Exploring a minibinder for a MobA-like NTP transferase domain

The starting design is a 67-residue minibinder that lays an extended strand along the target's own strands and rests three helices against a neighbouring surface. Its target is a MobA-like NTP transferase domain-containing protein from Cytophagales. Every structure and outcome here is computed, and none has been measured.

Target sequence: MGESKQLLLIRGKPLLQHILEITLTAGTGEVVVVLGANEGAHRSLVESTNAQIVFNPHWESGIGSSIKAGLNYINKHLANSSAIIISVCDQPYLTSSHFKTLVNIYLTSHKKIVASSYKNILGVPALFDQALFEVLAKIDDSDGAKSVIKKHADDVVGVPFPFGDIDLDTREDYDTFNQ

Starting design: QRIDPPFLIRLPGQPLSPEERRLLIAFAEQFLEFPGNEEYYRAYGKTTAEEFEEIRRRAREILEELR

Predicted structure:
Amino acid sequence: MGESKQLLLIRGKPLLQHILEITLTAGTGEVVVVLGANEGAHRSLVESTNAQIVFNPHWESGIGSSIKAGLNYINKHLANSSAIIISVCDQPYLTSSHFKTLVNIYLTSHKKIVASSYKNILGVPALFDQALFEVLAKIDDSDGAKSVIKKHADDVVGVPFPFGDIDLDTREDYDTFNQ
Amino acid sequence: QRIDPPFLIRLPGQPLSPEERRLLIAFAEQFLEFPGNEEYYRAYGKTTAEEFEEIRRRAREILEELR
């Protein structure tokens, strides 16, 4: 595939840009975008925004390497963080309101992880209390946030994410969504 | 298929801004007053009855402290 999925148009704008705008509009914290494949094209979309950019040269190792790169940046440059939310840019029904709900549930529970629930699974976007940062820093490069959620189930609370299971994987999916 | 770039959203340490405090109060009020909340969270959030009641208890504590 020679074309970045994140550059395909969603209602007249690249998917990456669409999700980034929703994320920034939520206003829940500083946004760090960890770039890897297609770094140049993605960077041009992000540079005009208030988001901070991290390039992970080891992106081919898997999403876990990119999560660790971003967390390392946060620990180094944005000290005294209370939590992070880990999200991806391929959930087209994500809303700014959903991010706000994750934060408010975190603040109204004693749980260290607030995960999104869809299709009977817990996944991203997911909020991780700073107590989980050392765990996240040690995940395998091929692992993602879901492995931490599963391993720490007693510290997780779920929040409904309507249509969070929908992922635009094919050109047909994109055509259906845009109609 | 390419590996999606993750977004990490960093939440700063305390204290809450005045706007964040106002939104948390509004959230807690709505969470306690909406009659369908327990069913919604249990059906679609994978939240246990015990977890839901804990959130309700904390919401009441927040209102007592922050109002």

The binder's strand, F7 to P12, makes backbone hydrogen bonds with the target on both sides. Its helices and the loop after the second helix cover the target around I105, K111, S117 and P160. Each step makes a substitution in the template, meaning the best design so far, and is ranked against it.

What does G13A do in the binder loop just after the strand? The design ranks higher. Alanine keeps the glycine's backbone hydrogen bond with target N80 and adds packing against S82, while binder L24 gains contact with target N104. The methyl group probably fills a little space and may also steady the loop. G13A joins the template.

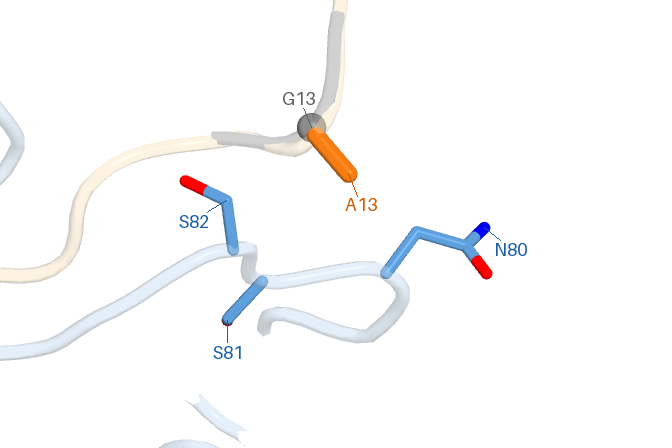
G13A beside target N80, S81 and S82, with the old side chain gray, the new one orange and target residues blue. In every panel, a dashed line is a polar contact in that particular model; only those that persist from model to model count as bonds in the text.

How does Y41F, which removes a hydroxyl from the binder's second helix, fare? It ranks lower. Both rings lie against target I105, V159 and P160, so the contacts leave the drop unexplained. The hydroxyl may suit a partly exposed position. Tyrosine stays.

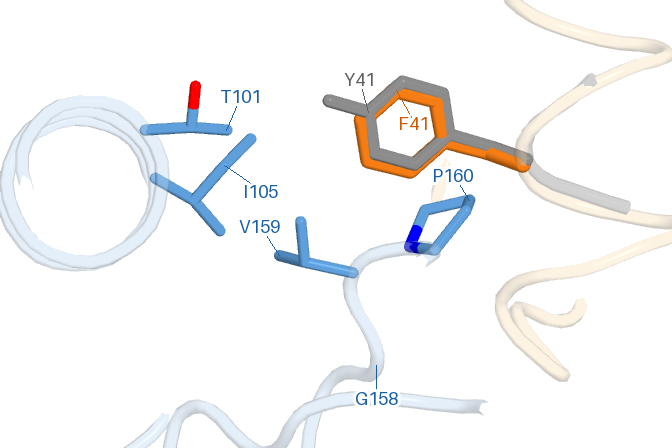
Y41F with target T101, I105, G158, V159 and P160.

What happens when I9Y puts a ring in the middle of the binder's strand? The result ranks lower. Isoleucine touches target T23, G29 and I85. Tyrosine keeps the backbone bond with I85, exchanges T23 for G27, V31 and F99, and hydrogen bonds to the backbone of T28 and G29. Nearby, binder L11 shifts from target I85 toward Y106. Despite the added contacts, the compact, strand-favoring isoleucine seems the better fit, and it is retained.

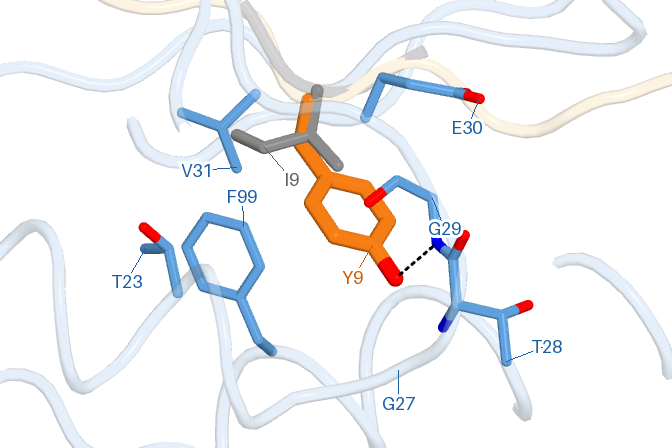
I9Y among target T23, G27, T28, G29, E30, V31 and F99.

What comes of Y44Q, late in the binder's second helix? This design ranks far lower. Glutamine keeps both the backbone hydrogen bond to target S117 and the contact with P160, so the loss is not evident from the contacts. Aromatic rings stack well on proline, and a flexible amide may be a poor replacement.

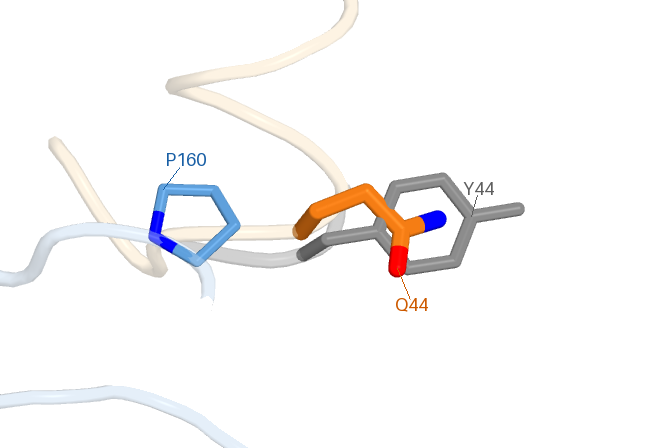
Y44Q next to target P160.

How does the binder's strand respond to R10Y? The variant ranks far lower. Arginine forms a salt bridge with target E30, lies along I74 and L78, and hydrogen bonds to S81 and the backbone of L78, A79 and N80. Tyrosine loses these polar links and instead touches T23, G29, E30 and I85. Its backbone now pairs with I85 in place of E30, which suggests that the strand has slipped out of register.

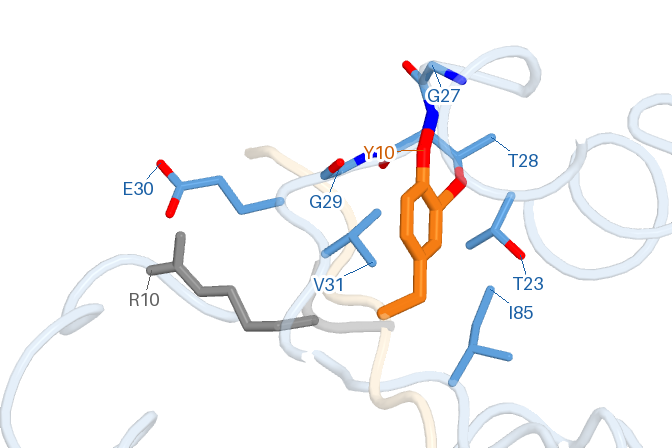
R10Y, with the old binder laid onto the new pose, near target T23, G27, T28, G29, E30, V31 and I85.

What about P5A, in the binder loop leading into the strand? The ranking is about the same. Proline sits against target Q6, L35, H42 and C89, whereas alanine only grazes the area. Binder D4, however, gains a backbone bond with target G36 and is no longer close to the like charge of D90, which may compensate. The template keeps proline.

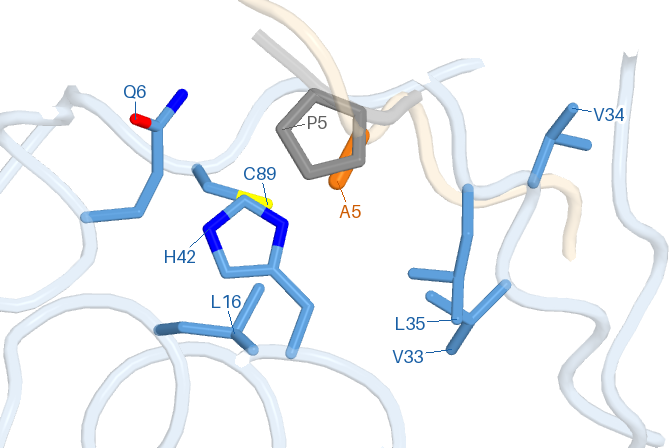
P5A with target Q6, L16, V33, V34, L35, H42 and C89.

What follows from P12H, at the far end of the binder's strand? It ranks far lower. The backbone hydrogen bond to target S82 survives, and the only contact lost is between binder K46 and target N120, which hardly accounts for so large a fall. Proline restricts the backbone and may hold the strand's exit in a useful shape.

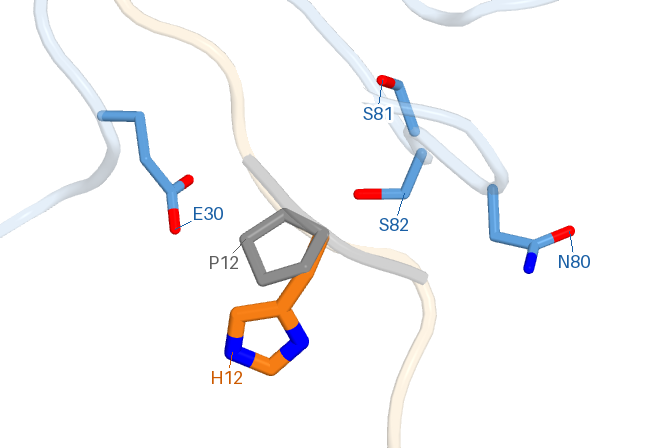
P12H near target E30, N80, S81 and S82.

What is the effect of E54N in the binder's third helix? The design ranks roughly level with the template. Glutamate touches and hydrogen bonds to target H110, while the shorter, neutral asparagine merely brushes T108. The bond to H110 apparently adds little, as is common for polar contacts near solvent. The substitution is not kept.

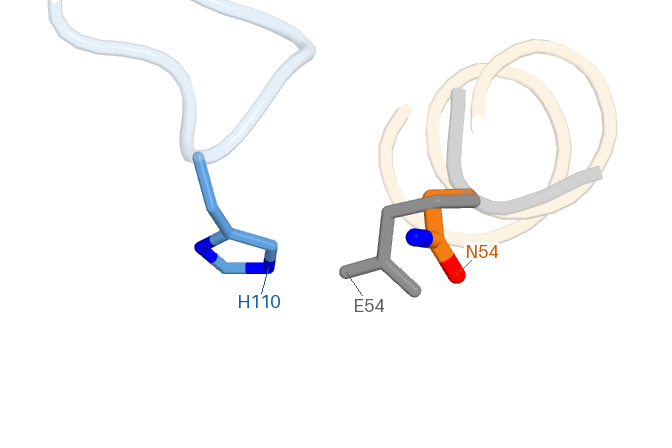
E54N beside target H110.

Where does F7A, which takes the ring off the start of the binder's strand, leave the design? Its rank is essentially unchanged. Phenylalanine nestles among target L16, I19, L20, T23, V33 and C89. Alanine gives all of that up but keeps the backbone bond with S87. Meanwhile, binder D4 gains a salt bridge with target K5, and binder I9 reaches F99. These gains may offset the loss, or backbone pairing may matter more here than the side chain. Phenylalanine remains.

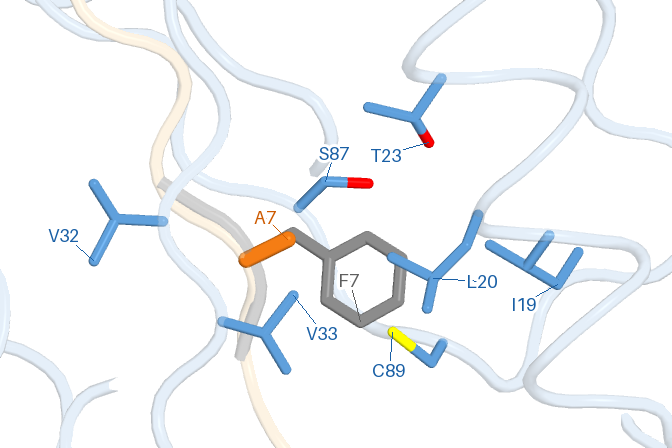
F7A among target I19, L20, T23, V32, V33, S87 and C89.

What does R10P do within the binder's strand? It ranks lower. Proline still touches target E30 and I74, but the salt bridge and the hydrogen bonds to the L78 to S81 loop disappear. Having no amide hydrogen, it also gives up the backbone bond with E30. Binder L8 loses target I84 and binder P12 loses S82, so the disturbance appears to spread along the strand.

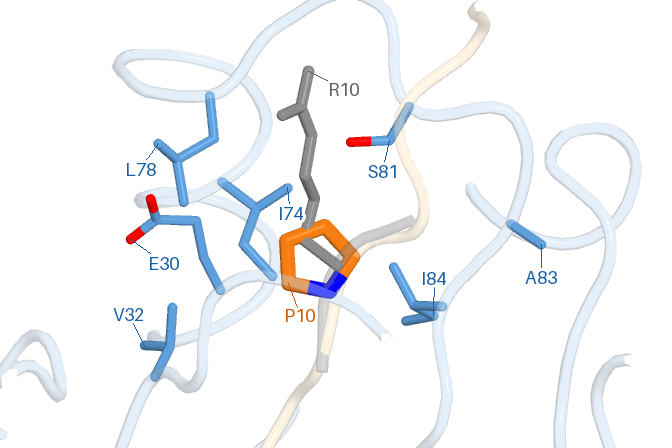
R10P with target E30, V32, I74, L78, S81, A83 and I84.

What changes when E51D shortens an acidic side chain in the binder's third helix? The design ranks higher. Aspartate preserves the salt bridge with target K111, and its packing moves from K111 to V157. Binder G45 gains a backbone hydrogen bond with target V159, although binder K46 loses its bond to the backbone of N120. The shorter acid plausibly lets this region settle closer to the target's strand. The template now carries G13A/E51D.

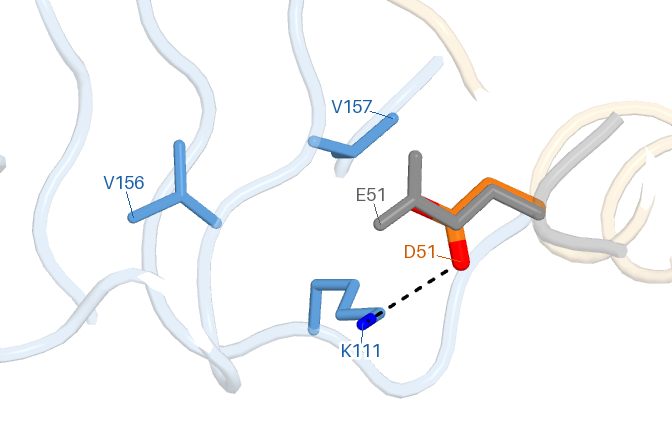
E51D near target K111, V156 and V157.

How does G45I play out in the loop between the binder's second and third helices? It ranks far lower. Isoleucine touches target I105 but loses the glycine's backbone bond with V159. Binder Y40 comes away from target P160, and binder Y41 from I105 and V159, while binder K46 picks up G158. Glycine can adopt turn shapes that branched residues resist, so the substitution probably reshapes the loop and displaces the helix.

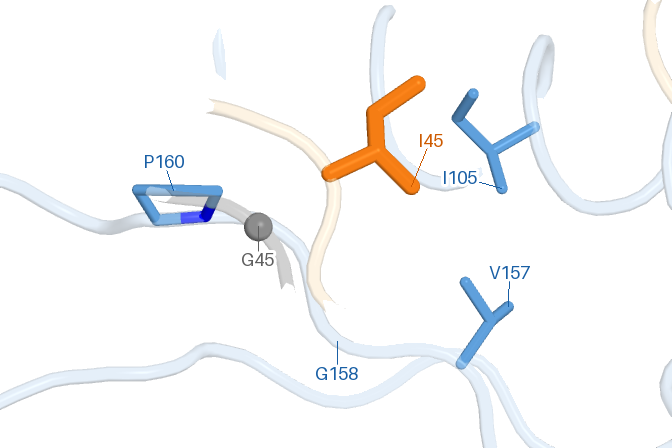
G45I, with the old binder laid onto the new pose, near target I105, V157, G158 and P160.

What about R10M, a long but uncharged side chain on the binder's strand? This ranks lower. Methionine keeps the backbone bond with target E30 and lies against I74, L78 and S81. It lacks arginine's salt bridge and hydrogen bonds to the loop. Since the strand pairing holds, the drop points to arginine's charged tip, which is also missing from the tyrosine and proline variants.

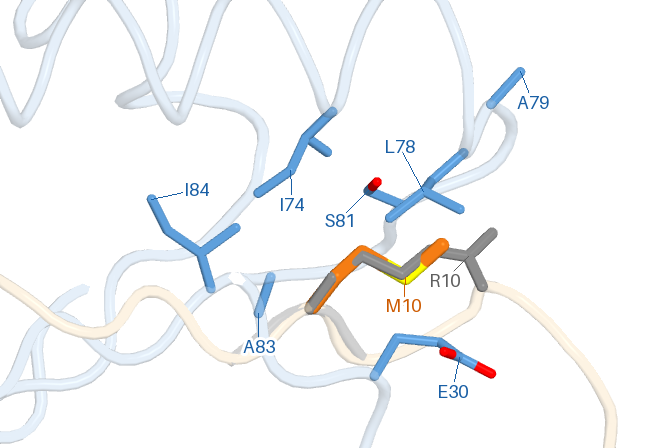
R10M with target E30, I74, L78, A79, S81, A83 and I84.

What does K46R bring to the binder loop after the second helix? The ranking barely moves. Arginine retains lysine's contacts with target N120, I121 and L122, and adds contact with S117 and a hydrogen bond to the N120 backbone. Either long, basic side chain seems adequate, and lysine stays.

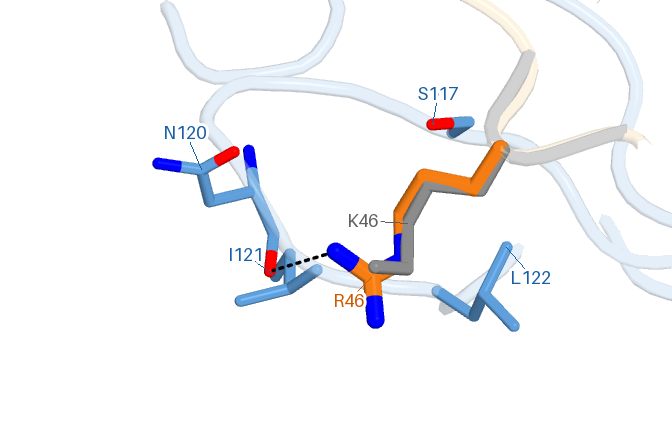
K46R against target S117, N120, I121 and L122.

How does Y44S, a small polar residue in the binder's second helix, compare? It ranks far lower. Serine loses the contact with target P160 and the backbone bond to S117, making only glancing contact with S117 and N120. Binder G45 also loses its bond with target V159. Glutamine fares poorly here even with the contacts preserved, so the shared problem is likely the missing aromatic ring.

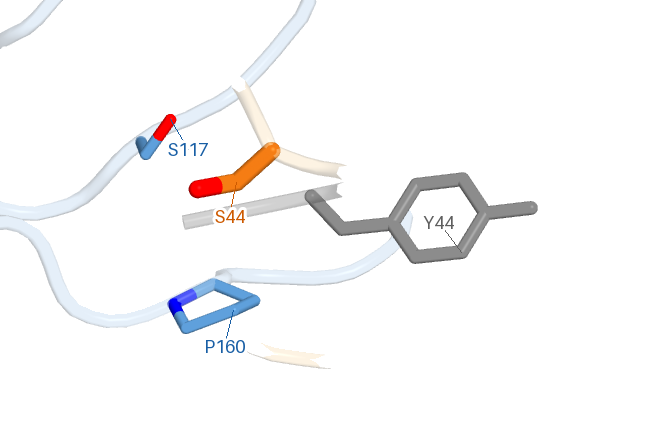
Y44S near target S117 and P160.

The best design overall is G13A/E51D. It ranks far higher than the starting design, and its interface is predicted with confidence.

Final design: QRIDPPFLIRLPAQPLSPEERRLLIAFAEQFLEFPGNEEYYRAYGKTTAEDFEEIRRRAREILEELR

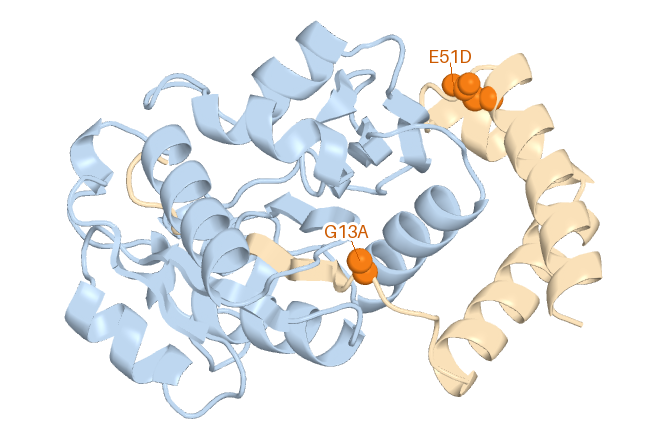
The whole final complex, with the target pale blue, the binder pale orange and the side chains that differ from the start as orange spheres.

The predictions favor a binder whose strand stays paired with the target on both sides. Along it, they prefer isoleucine to tyrosine at binder position 9, and arginine at 10 to reach target E30 and the L78 to S81 loop. Proline at 12 and alanine at 13 suit the stretch beside target S82. Tyrosine, proline or methionine at 10 and histidine at 12 are best avoided.

Around target V159 and P160, the predictions favor tyrosines at binder positions 41 and 44, glycine at 45, and the shorter acid, aspartate, at 51 facing target K111. Replacing the ring at 44 with a polar side chain or putting a branched residue at 45 carries a large predicted cost. Binder positions 5, 7, 46 and 54 each tolerate the substitution tried, so even an extensive set of modelled contacts need not mean that a side chain is essential.